# Nanobody substitutions against ribosomal protein bS6

The nanobody covered a face of the β-sheet, and an adjoining loop, of small ribosomal subunit protein bS6 from Aquificota. All structures were computed, and the effect of each substitution was inferred from those predictions rather than measured.

Target sequence: MRYYELVFVLKPTLTEEEISSKVESVQSLITSNGGEIYNFEKWGRKELAYPIQNFNSGYYFIINFKTENYELPSKLEYNLRLDEDVIRFLAFKTKPPKKEEVKEETSAEKVEAAE

Starting nanobody: EVQLVESGGGLVQPGGSLRLSCAASGRTSSIAKMAWFRQAPGQEREFVAGININLAPLLYADSVRGRFTNSRDNSKNTLYLQMNSLRAEDTAVYYCAATSSIRGPFAFTVGNMEYWGQGTLVTVSS

The two are predicted to dock like this:
Amino acid sequence: MRYYELVFVLKPTLTEEEISSKVESVQSLITSNGGEIYNFEKWGRKELAYPIQNFNSGYYFIINFKTENYELPSKLEYNLRLDEDVIRFLAFKTKPPKKEEVKEETSAEKVEAAE
Amino acid sequence: EVQLVESGGGLVQPGGSLRLSCAASGRTSSIAKMAWFRQAPGQEREFVAGININLAPLLYADSVRGRFTNSRDNSKNTLYLQMNSLRAEDTAVYYCAATSSIRGPFAFTVGNMEYWGQGTLVTVSS
């Protein structure tokens, strides 16, 4: 079992519907190839510190997944590199989460996420 | 190795502006993340603003969002912090930091920074 984090950035000209469709297709690529998604974060539109493909902003997403298919990260990167709506991505191996169960936003009793 | 040199600190009135610079030299191609931290007297060093070099997002602490703008000049390997609407609470020594680690691409903690500048003092006082 290996744990991965994917960060990908969509061009800012996409509509909400196009964004949702693209995110779903990335998630499906992971789940259809033996990946299990255990965290998904929408970071929204962020201004870029430098232009990418002449864009000055982009929509940022984080997917944490685990898999026994060790070819999955390479397949994911191959598909994202060919996707015209994806202006940046980075996938890398991570440590297992201390508690794999993803819960709702931090409750008072679970505020110790600093380390 | 990597060397970081901050400049642009000084004395400014409340509501004023300053622009900090951090010049990186040495093995700068290995840098994955850069950030500004600050330390007020008697306080711990705290995150202010950061960038993941490959992914390019502008990331800010809540206390400075909307007032500070982080940017990078790739041709000069220089990180800038434009500080507007300065308040007395912004008084601190400001540090530039960098790391070659790609882990936690949006996590900026003192413990995950490998390189530090010597700091530049910003004083906001009327």
């Amino acid at each position: 079992m290996r744990y991965y984090e994917l960060v990908f950035v969509l061009k800012p000209t996409l509509t909400e519907e196009e964004i949702s469709s693209k995110v779903e297709s990335v998630q499906s690529l992971i789940t259809s190839n033996g990946g299990e998604i255990y965290n998904f974060e929408k970071w929204g539109r962020k201004e870029l510190a430098y232009p990418i493909q002449n864009f000055n902003s982009g929509y940022y997403f984080i997917i944490n997944f685990k898999t026994e298919n060790y070819e999955l990260p390479s397949k994911l990167e191959y598909n994202l590199r060919l996707d015209e709506d994806v202006i940046r991505f980075l996938a890398f191996k991570t440590k297992p989460p201390k508690k794999e169960e993803v819960k709702e936003e931090t409750s008072a009793e679970k505020v110790e996420a600093a380390e | 190795e990597v060397q970081l040199v901050e400049s642009g600190g000084g004395l400014v009135q409340p509501g004023g502006s300053l622009r900090l610079s951090c010049a990186a030299s040495g093995r700068t191609s290995s840098i994955a993340k850069m950030a500004w931290f600050r330390q007020a007297p008697g306080q711990e060093r705290e995150f202010v603003a950061g960038i993941n070099i490959n992914l390019a997002p502008l990331l800010y602490a809540d206390s400075v969002r909307g007032r500070f703008t982080n940017s990078r000049d790739n041709s000069k390997n220089t990180l800038y912090l434009q500080m507007n609407s300065l308040r007395a609470e912004d008084t601190a020594v400001y540090y530039c930091a960098a790391t070659s680690s790609i882990r936690g691409p949006f996590a900026f903690t003192v413990g995950n920074m490998e390189y530090w500048g010597q700091g530049t003092l910003v004083t906001v006082s009327s």

Numbering runs sequentially along each chain, not by an antibody scheme. The binder's CDR2 lay along target E47–Y50 and reached V7, Y60 and R88–L90, while CDR3 met the sheet around W43 and F92. Each candidate was made from, and compared with, the parent: the best design up to that point.

## 1. R103G+F106L

The predicted affinity conferred by R103G+F106L exceeded that of the starting design. In CDR3, R103 had sat near target K95, so glycine may have relieved repulsion between positive charges. The smaller L106 kept target W43, Y60 and I62 but lost V7. Neither substitution was tested alone, and both were carried forward.

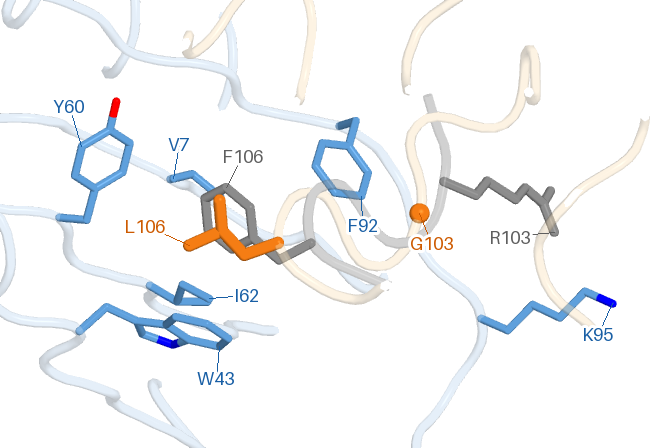
R103G and F106L with target V7, W43, Y60, I62, F92 and K95; old side chains are gray, new ones orange and target residues blue. Only one of the repeated predictions is pictured each time, with dashes for its possible hydrogen bonds; a bond that most other predictions lack is treated as absent in the text.

## 2. L55Q+A56Y

L55Q+A56Y pushed predicted binding sharply downward. In CDR2, L55 had rested on target V7 and F89, and A56 on Y50. The candidate had no reliable pose; a polar amide on a hydrophobic patch and a bulky ring replacing a methyl were both plausible causes.

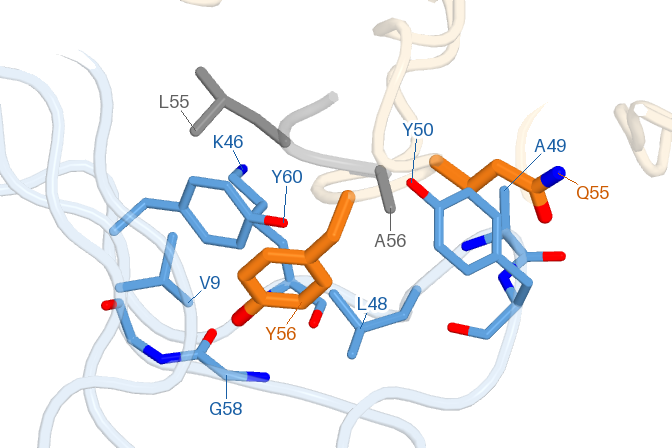
L55Q and A56Y, laid onto the parent's pose, with target V9, L48, A49, Y50 and Y60.

## 3. P57A

Predicted binding after P57A was much stronger. Alanine kept proline's contact with target Y60 and added a backbone hydrogen bond to it, probably because alanine has the amide hydrogen that proline lacks. The pose shifted: binder A56 also bonded to Y60 and touched target L48, while binder L58 lost its backbone bond to target E47. This became the parent.

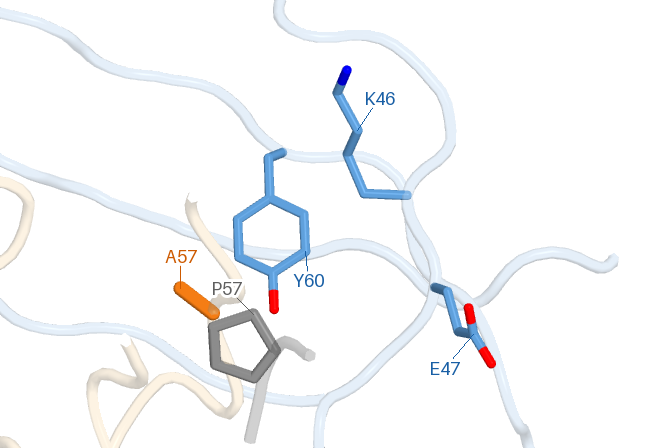
P57A with target K46, E47 and Y60.

## 4. V110T

The binder with V110T was expected to bind about as avidly as the parent. Neither side chain made lasting target contact at this CDR3 position, which likely left the new hydroxyl little to do. The parent was kept.

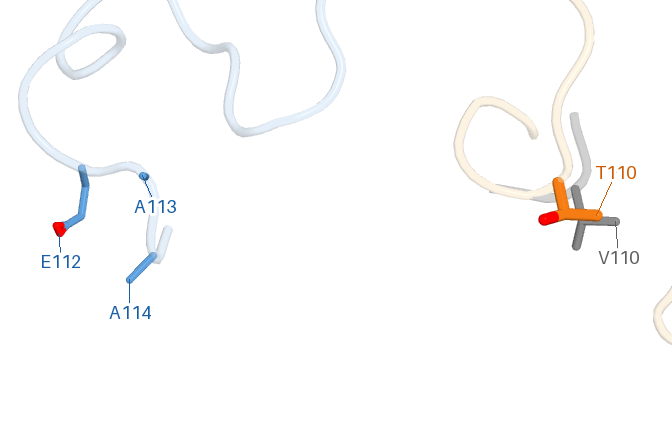
V110T with target E112, A113 and A114.

## 5. A56V+A57S

The modelled affinity conferred by A56V+A57S trailed the parent's by far, and no dependable pose emerged. Both alanines had made backbone hydrogen bonds to target Y60, and A56 another to target A49. A branched valine or an added hydroxyl may have disturbed this close fit.

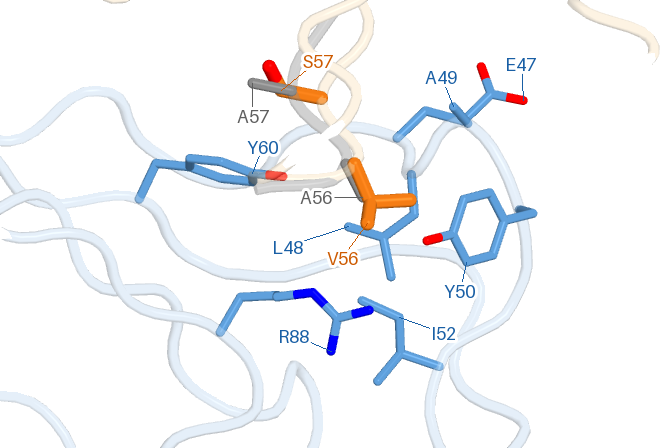
A56V and A57S with target L48, A49, Y50 and Y60.

## 6. N54D+G104N

N54D+G104N left predicted binding essentially where it was. In CDR2, D54 retained the hydrogen bond to target R88, a backbone interaction that needs no particular side chain. In CDR3, N104 only grazed target F92, as glycine had. Neither substitution was retained.

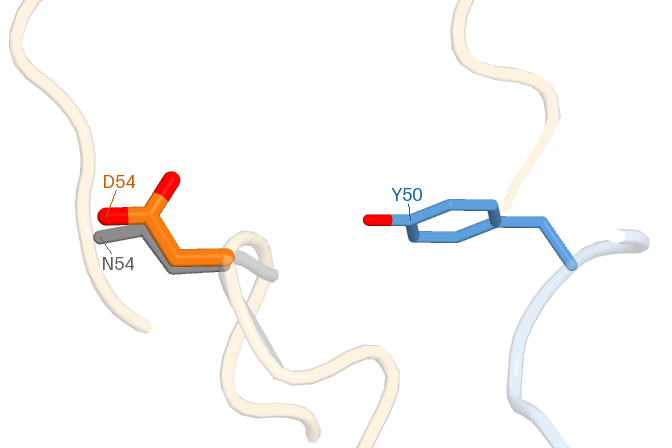
N54D with target Y50.

## 7. L55W+T109N

Modelled binding after L55W+T109N was weaker. Tryptophan kept target V7, F89 and L90 and reached V9 and R88, but the pose shifted and binder residues 55 and 56 both lost their backbone bonds to target Y60. CDR3 position 109 stayed out of contact, so the bulky indole was the likelier cause.

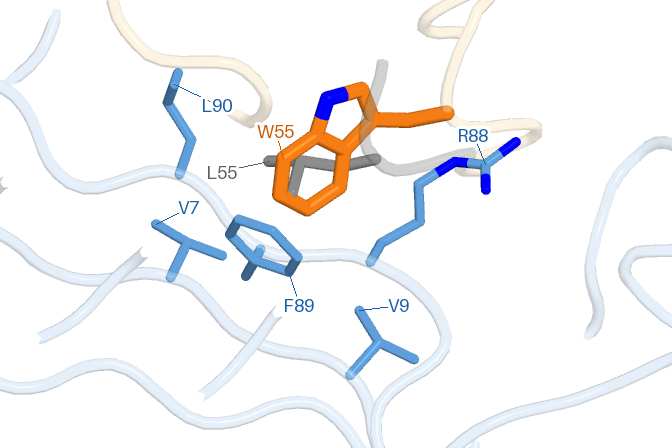
L55W with target V7, V9, R88, F89 and L90.

## 8. A56I+T109S

The binder with A56I+T109S was predicted to bind far less avidly than the parent. Isoleucine reached target I52 but lost the backbone bond to Y60. In the shifted pose, binder I53 also lost its bond to target Y50. With S109 making no steady contact, crowding at position 56 seemed the better explanation.

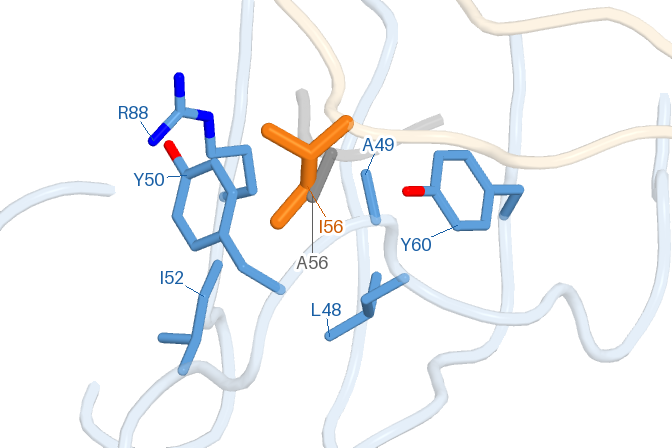
A56I with target L48, A49, Y50, I52 and Y60.

## 9. N54I+G104P

The computed affinity conferred by N54I+G104P surpassed the parent's. I54 preserved the backbone bond to target R88, while P104 settled against target F92, which glycine had only brushed. Proline may also have stiffened CDR3, though the two contributions were not separated. The pair entered the parent.

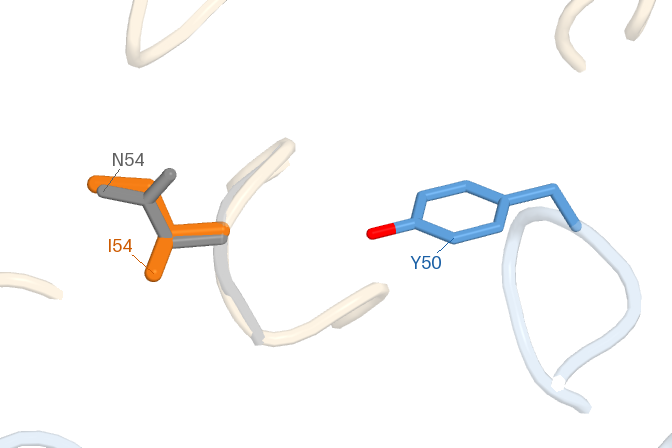
N54I with target Y50.

## 10. L55I+L59H

L55I+L59H moved predicted binding upward. I55 kept target V7, F89 and the backbone bond to Y60, and traded packing on L90 for packing on Y60. H59, in CDR2, gave up leucine's contact with target W43. Elsewhere, binder I54 and I102 picked up target L90, and framework R72 gained a backbone bond to target A49, while binder P104 eased off F92. This repacking may explain the gain, and both substitutions were kept.

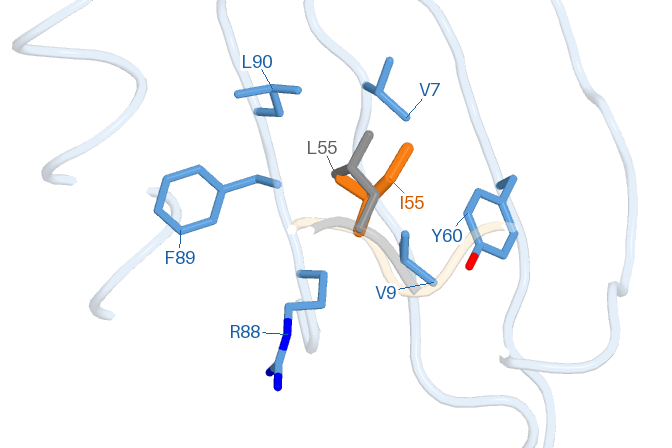
L55I with target V7, Y60, F89 and L90.

## 11. L58F

Predicted binding after L58F was much weaker. In CDR2, leucine had lain across target E47, L48 and A49. Phenylalanine lost E47, and the bond between binder R72 and target A49 disappeared. The rigid ring apparently fitted this stretch less well than a branched aliphatic chain.

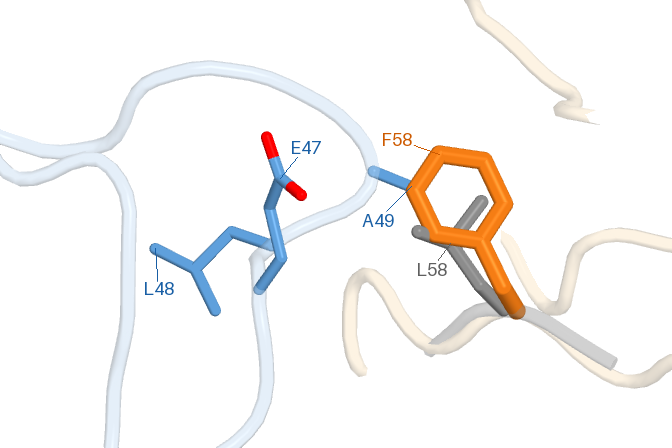
L58F with target E47, L48 and A49.

## 12. I55N+G103R

With I55N+G103R, the binder was expected to bind much less avidly than the parent, and its placement was uncertain. Asparagine replaced a hydrophobic contact with target V7, Y60 and F89, while arginine restored the charge that had once sat near target K95. Either could have contributed.

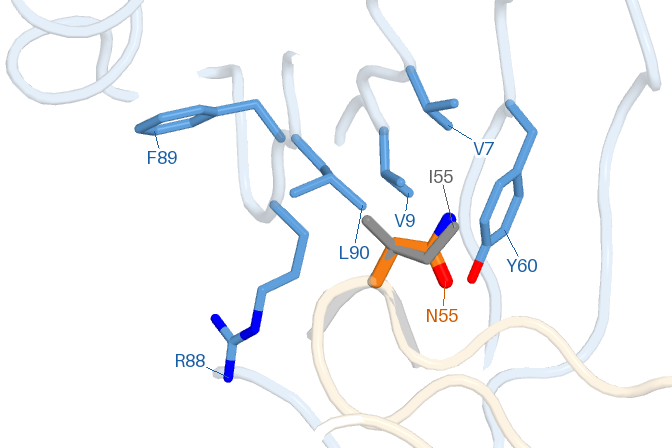
I55N, laid onto the parent's pose, with target V7, Y60, F89 and L90.

## 13. A56L+L58G

The predicted affinity conferred by A56L+L58G fell far below the parent's. L56 kept its backbone bonds and added target I52 and R88, but G58 surrendered the packing on target E47–A49. Binder I53 and R72 lost their bonds to target Y50 and A49, respectively. Extra bulk at 56, the missing side chain at 58, or both may have unseated the loop.

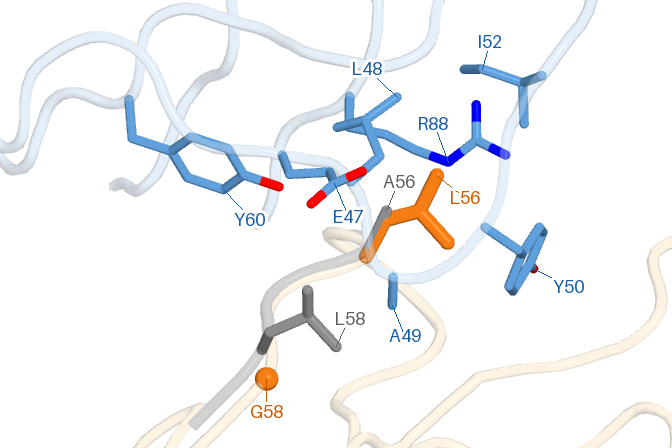
A56L and L58G with target E47, L48, A49, Y50, I52 and R88.

## 14. A32S+N112D

A32S+N112D pushed computed binding in neither direction to speak of. Position 32 in CDR1 and position 112 in CDR3 had no persistent target contact before or after, which probably explained the tolerance. The parent stood.

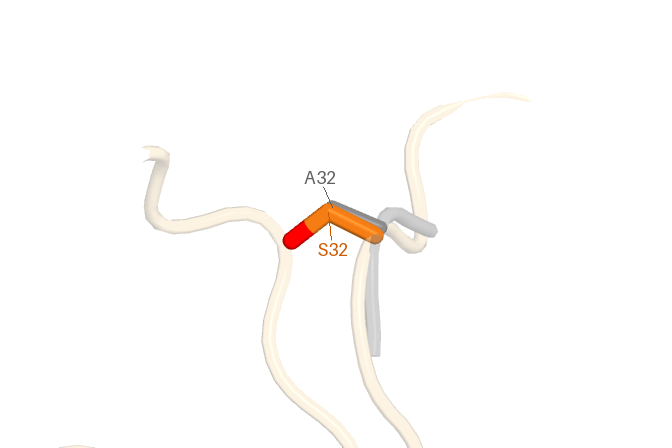
A32S, with no target residue close enough to be drawn.

## 15. G103A

Modelled binding after G103A was about the same. The new methyl rested on target F92, which glycine had only skimmed, but this contact was seemingly too small to matter. Glycine stayed.

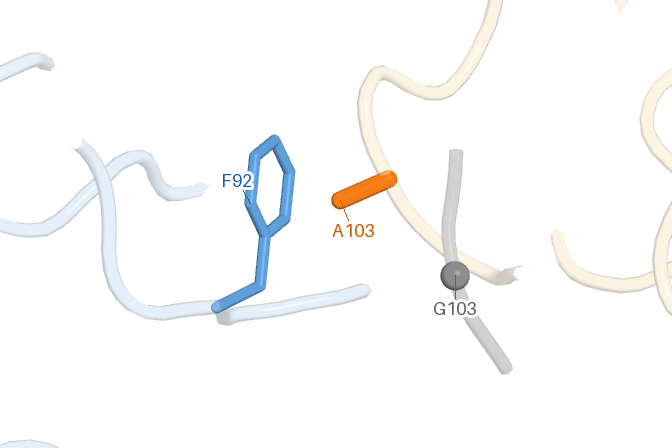
G103A with target F92.

## 16. A56Y+L58Y

The binder with A56Y+L58Y was predicted to bind far less avidly than the parent and had no trustworthy pose. A56 and L58 had fitted closely along target E47–Y50, where there was probably too little room for two aromatic rings.

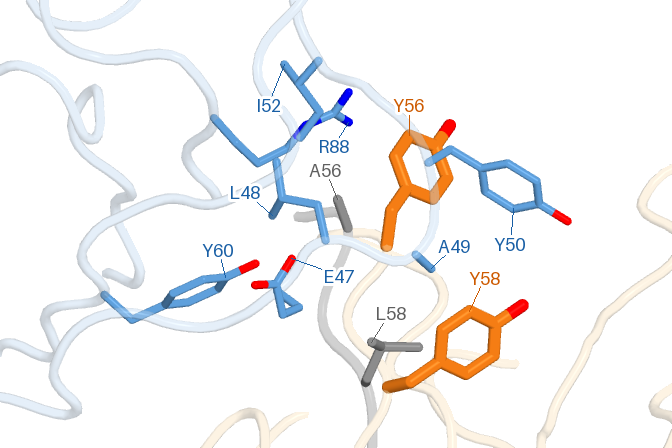
A56Y and L58Y with target E47, L48, A49, Y50 and Y60.

## 17. I55V+P104I

The computed affinity conferred by I55V+P104I lagged far behind the parent's. Valine, one carbon shorter, kept target V7, F89 and the backbone bond to Y60 but no longer packed against Y60. I104 grazed target F92, as proline had. Underfilling at 55 or a looser CDR3 may have contributed, but the contacts did not explain so large a drop.

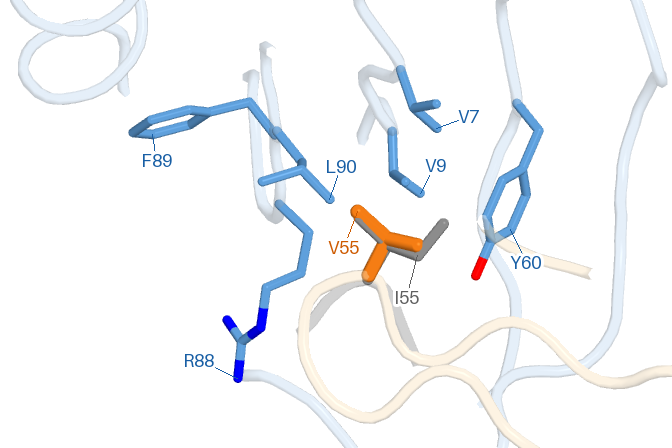
I55V with target V7, Y60, F89 and L90.

## The resulting design

Candidate 10 was the best overall, carrying N54I+L55I+P57A+L59H+R103G+G104P+F106L. Its modelled interface was confident, and its predicted binding far exceeded that of the starting design.

Final nanobody: EVQLVESGGGLVQPGGSLRLSCAASGRTSSIAKMAWFRQAPGQEREFVAGINIIIAALHYADSVRGRFTNSRDNSKNTLYLQMNSLRAEDTAVYYCAATSSIGPPLAFTVGNMEYWGQGTLVTVSS

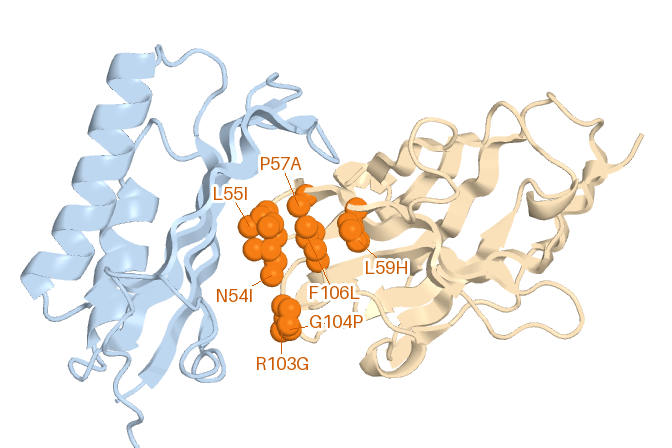
The final complex, with the target pale blue, the binder pale orange and side chains that differ from the start as orange spheres.

## What the predictions favored

The predictions favored a closely fitted CDR2, with backbone hydrogen bonds to target A49, Y50, Y60 and R88. Binder position 55 suited isoleucine or leucine against target V7 and F89; candidates with polar, shorter or much larger residues there fared worse. Alanine suited position 56, where every larger residue came in a far poorer candidate, though always with a second substitution. The clearest single effects were alanine over proline at 57, beside target Y60, and leucine over phenylalanine at 58, along target E47–A49.

In CDR3, the favored design placed nonpolar I102, P105 and L106 on target L90, F92 and W43. It had proline at 104 and a small, uncharged residue at 103, avoiding positive charge near target K95. Substitutions away from the interface offered no evident gain, and bulk that added contacts at the expense of CDR2's backbone bonds was disfavored.